Engineer: The target is a DUF1816 domain-containing protein from Pleurocapsales, possibly just one domain of it: MMTIDRSSDSSIDGKYWWVEIVTANPQCIYYFGPFQSSQEAQTMGPGYIEDLQAEGAKEIQASIKYCNPKQLTIFEGESC

The starting antibody Fv, numbered sequentially along each chain, is: VH: EVQLVESGGGLVQPGGSLRLSCAASGYTFTSHRINWVRQAPGKGLEWMGWIDPSNGRTIYADSVKGRFTFSLDTSKSTAYLQMNSLRAEDTAVYYCARSDPLGSLDYWGQGTLVTVSS VL: DIQMTQSPSSLSASVGDRVTITCKASQNIWILLAWYQQKPGKAPKALIYSADNLESGVPYRFSGSGSGTDFTLTISSLQPEDFATYYCQQSLILPFTFGQGTKVEIK

The two are predicted to dock like this:
Amino acid sequence: MMTIDRSSDSSIDGKYWWVEIVTANPQCIYYFGPFQSSQEAQTMGPGYIEDLQAEGAKEIQASIKYCNPKQLTIFEGESC
Amino acid sequence: EVQLVESGGGLVQPGGSLRLSCAASGYTFTSHRINWVRQAPGKGLEWMGWIDPSNGRTIYADSVKGRFTFSLDTSKSTAYLQMNSLRAEDTAVYYCARSDPLGSLDYWGQGTLVTVSS
Amino acid sequence: DIQMTQSPSSLSASVGDRVTITCKASQNIWILLAWYQQKPGKAPKALIYSADNLESGVPYRFSGSGSGTDFTLTISSLQPEDFATYYCQQSLILPFTFGQGTKVEIK
Repeated sequence: MMTIDRSSDSSIDGKYWWVEIVTANPQCIYYFGPFQSSQEAQTMGPGYIEDLQAEGAKEIQASIKYCNPKQLTIFEGESC
Repeated sequence: EVQLVESGGGLVQPGGSLRLSCAASGYTFTSHRINWVRQAPGKGLEWMGWIDPSNGRTIYADSVKGRFTFSLDTSKSTAYLQMNSLRAEDTAVYYCARSDPLGSLDYWGQGTLVTVSS
Repeated sequence: DIQMTQSPSSLSASVGDRVTITCKASQNIWILLAWYQQKPGKAPKALIYSADNLESGVPYRFSGSGSGTDFTLTISSLQPEDFATYYCQQSLILPFTFGQGTKVEIK
């Protein structure tokens, strides 16, 4: 899932808040966002995790990160 | 004045079936998911799953998947728990609880006891 | 599944004591942790949501703290009505899971 809204960008260093979700089966890293705050990411994060679990994703580990990911979906374990 | 009231508990033999009700009042029924949580005598709490009254979506814990079914009657602001193929280990007090968007269970019913015994 | 481990499993305390209960998650759950109080024969009652936010009507002697994997419930001055069992619960990853409970008894 990739949604980018640049209309209100005010990032100092090109970084934003993202929900990073690491899964097994498939072995992937997902980035959901960007978000303007960690609180916004925390509010939206459970829905993304729930959707991945409904699709069969296993061994989920989720983190809120302030970063600038180069890819929003990374197969085989790469992260930003 | 949010209220949740469970009913329908009782004694049932192994292999039997029972339907529990959870009547909700004091809020917009479709605004919160209804969770089912059970507690075996003298034990802790076990989350069993939820149903979303806004769209009918359900999630079941593995321990009850396939044997238990959640459903709704939106016109009565009521959630139901259908329990089939009951086993002794299903003996518990069954609670319904609504959750906020972040999964905290802010209001609970009083619980209804289900005893599965020969 | 995320395991939630409470410490201690039980404790004895006197009215007026400061009581601290800890809850440890088997992986990072951000701040998505709630605390519940349950008295014998009664339903659980919500105390704290999102690690440190008091539910409406909960006395200020209750407080929560923590993030990630380590969380604490504190009762600053124990009152007679606080003798109960306390549970933590995570809500980041399904299934929702509870700690095993901490029973607070009168000394």

Where does it sit?

Analyst: On a helical stretch of the target from A41 to A54, and beside it on loop residue I60 and strand residues V19 and Q61 to I64. All structures and outcomes here come from computation, with no experimental measurement. Each candidate is compared with the baseline, the best design so far.

Engineer: What does VL L32K+I93V do? L32 in CDR-L1 grazes target P46, and I93 in CDR-L3 rests against I49 and I60.

Analyst: It ranks far worse, with no reliable placement on the target. A charge near proline or a smaller hydrophobic side chain could be responsible, but the pairing prevents separating them.

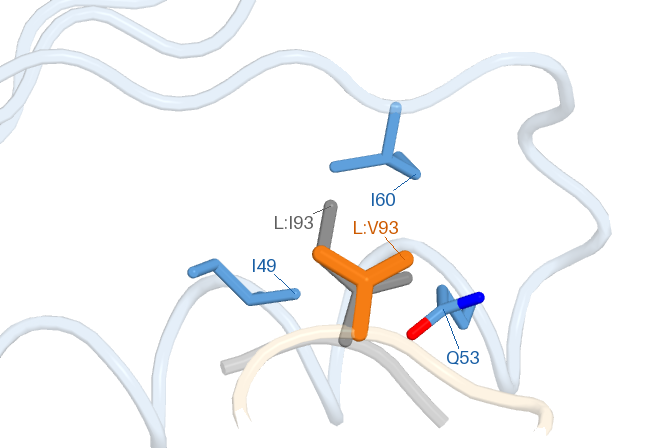
VL I93V near target I49, Q53 and I60, with the old side chain gray, the new one orange and the target blue. In every panel, a dashed line is a polar contact in that particular model; a bond that most other predictions lack is treated as absent in the text.

Engineer: In CDR-H1, VH R33 forms a salt bridge with target E50. What about R33Y?

Analyst: That is predicted to impair binding severely, and the complex becomes uncertain. Tyrosine has no positive charge to offer the glutamate, which is the likely problem.

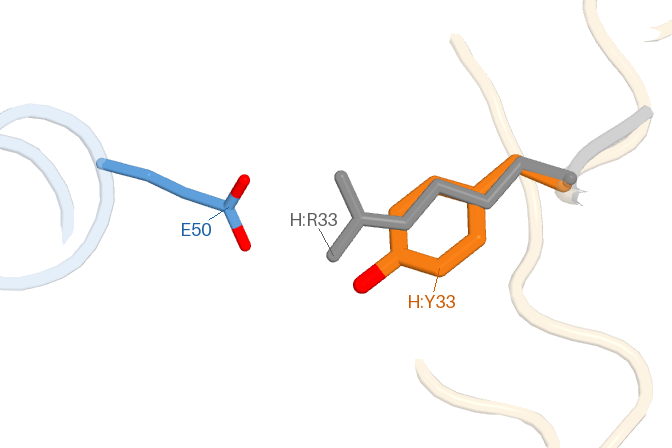
VH R33Y overlaid on the baseline pose, beside target E50.

Engineer: And VL L32E alone, at that light contact with target P46?

Analyst: It ranks far worse and yields no dependable model. A carboxylate probably pays to shed water beside the nonpolar proline ring and gets little back.

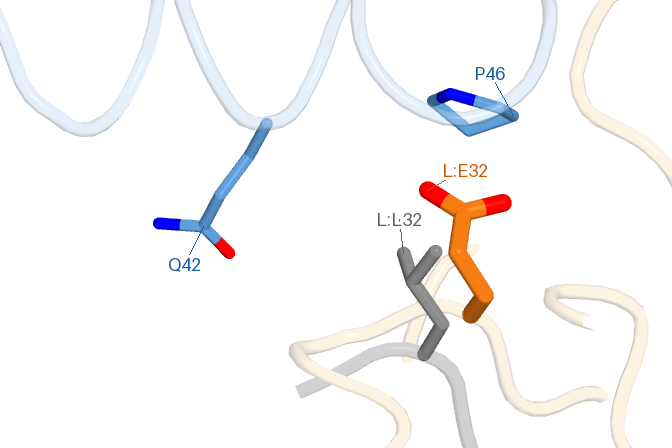
VL L32E with target Q42 and P46.

Engineer: VL L94 in CDR-L3 hydrogen-bonds to target Q53 through its backbone. How does L94F fare?

Analyst: It is predicted to improve binding and becomes the baseline. The hydrogen bond stays, and the ring now lies against target E50 and Q53. Both polar residues have methylene groups, which plausibly give it a surface to cover.

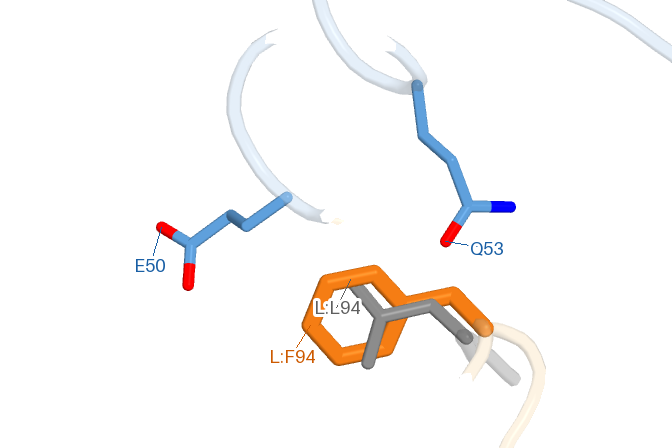
VL L94F with target E50 and Q53.

Engineer: Nearby, VL L92 leans on target I49. What happens with L92Q?

Analyst: The mutation is predicted to be strongly deleterious, leaving no trustworthy arrangement. An amide is presumably a poor partner for isoleucine's hydrocarbon.

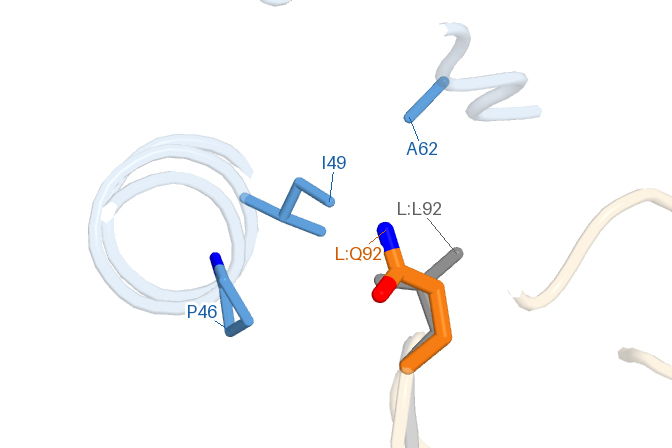
VL L92Q overlaid on the baseline pose, near target P46, I49 and A62.

Engineer: VH R57 in CDR-H2 lies along target E50 and, in this baseline, forms salt bridges with E50 and D51. What about R57I?

Analyst: It ranks far worse, and its position on the target is unresolved. Isoleucine cannot pair with either acid, so hydrophobic contact seems an inadequate substitute here.

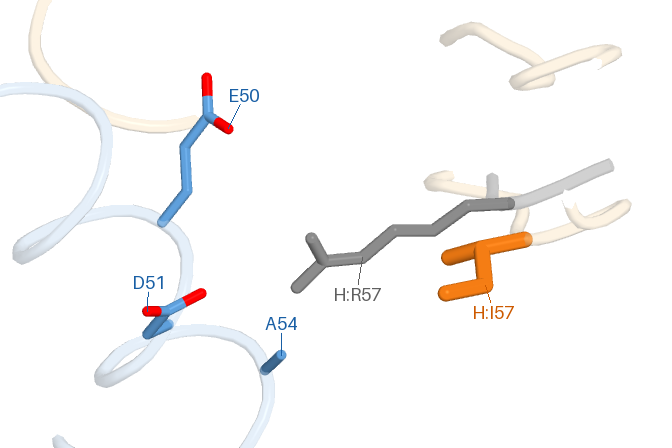
VH R57I with target E50, D51 and A54.

Engineer: How does VH R33T compare, replacing the other arginine paired with target E50?

Analyst: It too is predicted to impair binding greatly, with no credible docking. A large neutral residue and a small one both lose out, pointing to arginine's charge and reach.

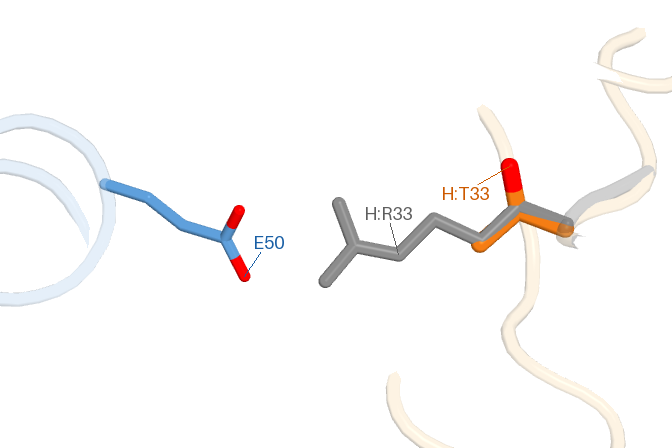
VH R33T overlaid on the baseline pose, beside target E50.

Engineer: VL W30 in CDR-L1 touches target V19, Q42, G45, P46, I49, A62 and I64, and hydrogen-bonds to the A62 backbone. What does W30I do?

Analyst: It ranks far worse. Isoleucine keeps only Q42 and I64, and the hydrogen bond disappears. The broad indole apparently spans helix and strand in a way a short branched side chain cannot.

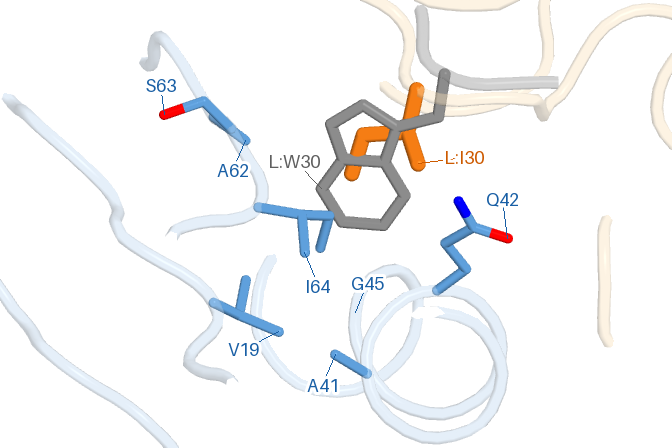
VL W30I among target V19, Q42, G45, A62 and I64.

Engineer: Consider VL Q27I+L92F. Q27 in CDR-L1 hydrogen-bonds to the backbone of target I60, while L92 contacts I49.

Analyst: The pair ranks worse. VL I27 makes no lasting contact, while F92 reaches target I49, I60 and A62, and VL I93 gains Q53. Across the interface, VH W50 and R57 stop resting on E50, and R57 loses its D51 bridge. The missing hydrogen bond or a shift caused by the larger ring may outweigh the gains; neither mutation is isolated.

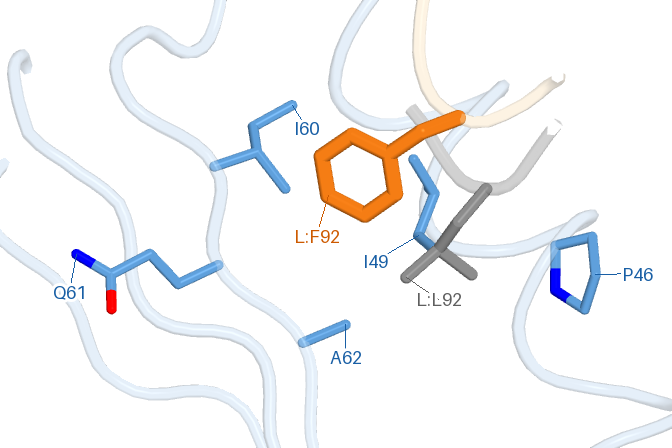
VL L92F with target I49, I60 and A62.

Engineer: What about VL W30T, at the tryptophan lying across the target's helix and strand?

Analyst: It is predicted to be highly deleterious, and no convincing complex emerges. Like isoleucine, threonine is probably too small to fill that space.

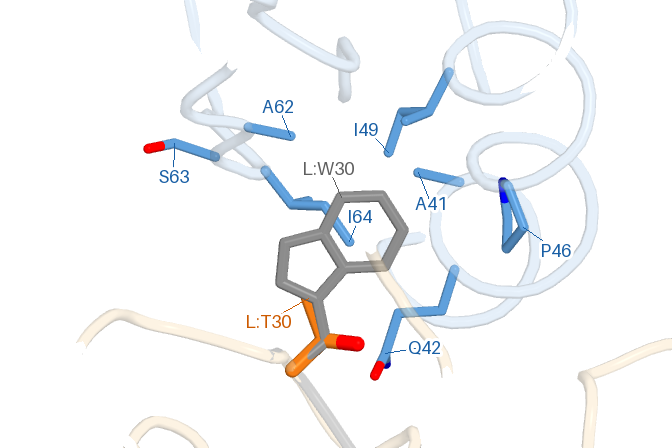
VL W30T overlaid on the baseline pose, near target Q42, I49, A62 and I64.

Engineer: VH W50 in CDR-H2 rests against target E50. How does W50N rank?

Analyst: Far worse, without a well-defined placement. The ring may hold the glutamate in position for the arginines, or support the antibody's own loops; asparagine offers much less surface for either.

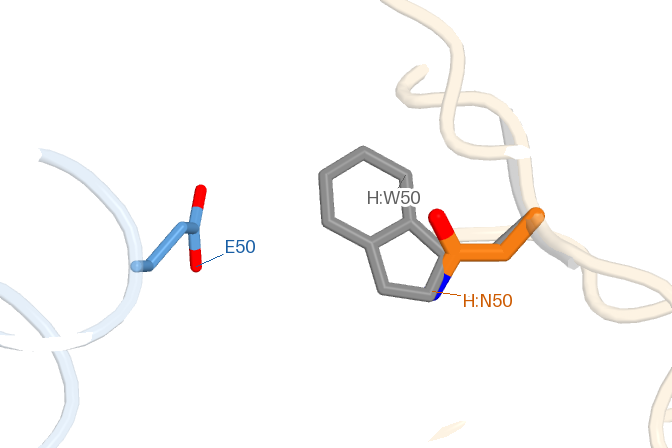
VH W50N overlaid on the baseline pose, beside target E50.

Engineer: VL F94 covers target E50 and Q53, with its backbone bonded to Q53. What does F94N give?

Analyst: A large predicted impairment of binding, and an uncertain complex. Asparagine has the same backbone groups, so the loss of nonpolar surface is the likelier cause.

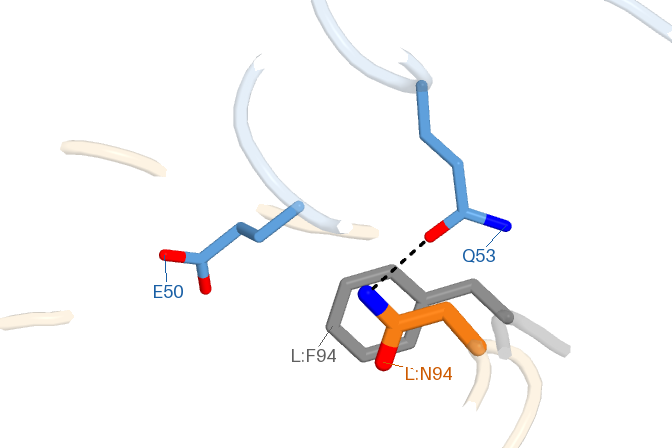
VL F94N with target E50 and Q53.

Engineer: And VH W50F+R57G? Both original residues touch target E50, and R57 bridges to E50 and D51.

Analyst: Together they rank far worse, with no reliable model. Losing the arginine could suffice, given R57I, so this says little about phenylalanine at VH 50.

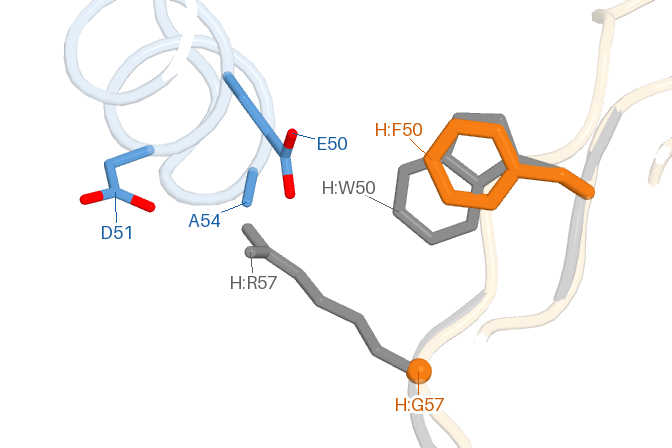
VH W50F+R57G overlaid on the baseline pose, near target E50, D51 and A54.

Engineer: VL L32 sits against target P46 in this baseline. What about L32Y?

Analyst: This mutation is predicted to be beneficial and is carried forward. Tyrosine contacts target Q42 and P46 and hydrogen-bonds to the Q42 backbone. VL W30 gains S63 while giving up P46 and I49. An uncharged ring with a hydroxyl probably suits this spot, where the charged candidates rank poorly, because it both covers proline and reaches the backbone.

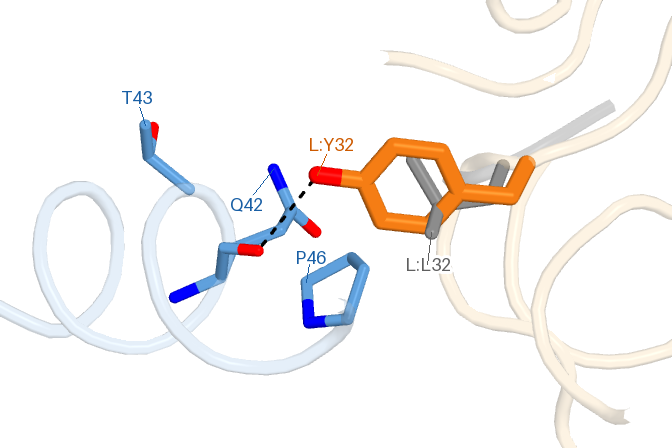
VL L32Y with target Q42, T43 and P46.

Engineer: Take VL N28L+F94M. N28 in CDR-L1 only brushes target A62; F94 has its E50 and Q53 contacts.

Analyst: The combination ranks better and becomes the baseline. L28 skims A62 and S63, and M94 keeps the same contacts, including the backbone hydrogen bond. VH R57 loses its D51 bridge. These contacts do not explain the gain, and neither mutation can take sole credit.

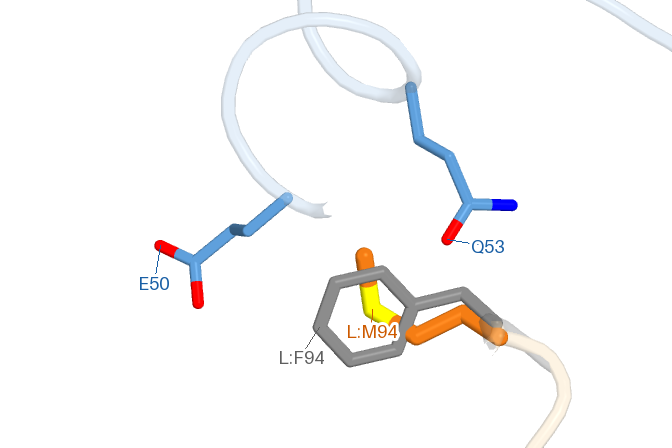
VL F94M with target E50 and Q53.

Engineer: What does VL L28S do to that faint contact with target A62 and S63?

Analyst: It is predicted to be neutral, so the baseline keeps leucine. Serine makes no persistent contact, suggesting that this position contributes little.

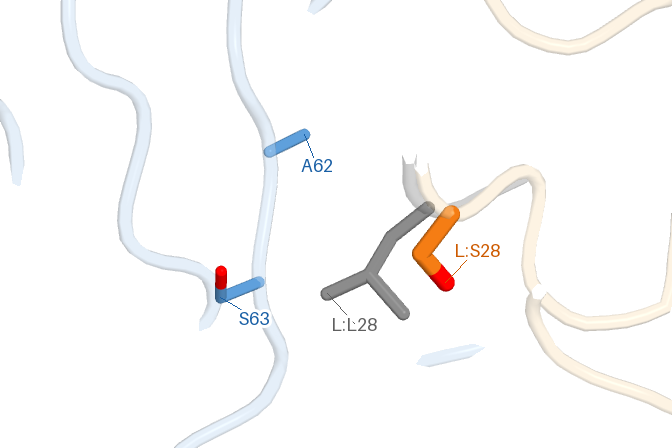
VL L28S with target A62 and S63.

Engineer: Which design comes out best overall?

Analyst: The one carrying VL N28L+L32Y+L94M, with VH unchanged. It ranks far better than the start, and its interface is predicted with confidence: VH: EVQLVESGGGLVQPGGSLRLSCAASGYTFTSHRINWVRQAPGKGLEWMGWIDPSNGRTIYADSVKGRFTFSLDTSKSTAYLQMNSLRAEDTAVYYCARSDPLGSLDYWGQGTLVTVSS VL: DIQMTQSPSSLSASVGDRVTITCKASQLIWIYLAWYQQKPGKAPKALIYSADNLESGVPYRFSGSGSGTDFTLTISSLQPEDFATYYCQQSLIMPFTFGQGTKVEIK

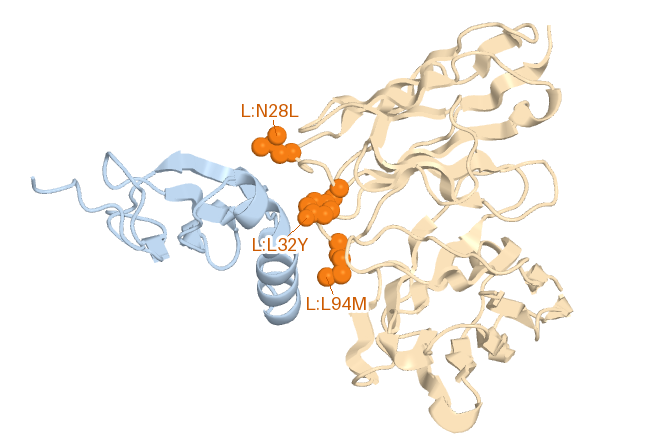
The whole final complex, with the target pale blue, the binder pale orange and side chains differing from the start as orange spheres.

Engineer: So what does this target want from a binder?

Analyst: Around target E50, the predictions favor arginines at VH 33 and 57, with tryptophan at VH 50. Between helix and strand they favor VL W30, whose large ring covers V19, G45 and I64 and bonds to the A62 backbone. They also favor tyrosine at VL 32 against Q42 and P46, leucine at VL 92 against I49, and a sizeable nonpolar residue, methionine or phenylalanine, at VL 94 over E50 and Q53.

VL Q27 and I93, both contacting target I60, are best retained, though each changes only in a pair. VL 28 appears tolerant. The predictions argue against neutralizing the arginines, swapping either tryptophan for a small residue, placing charge at VL 32, or putting polar amides at VL 92 and 94.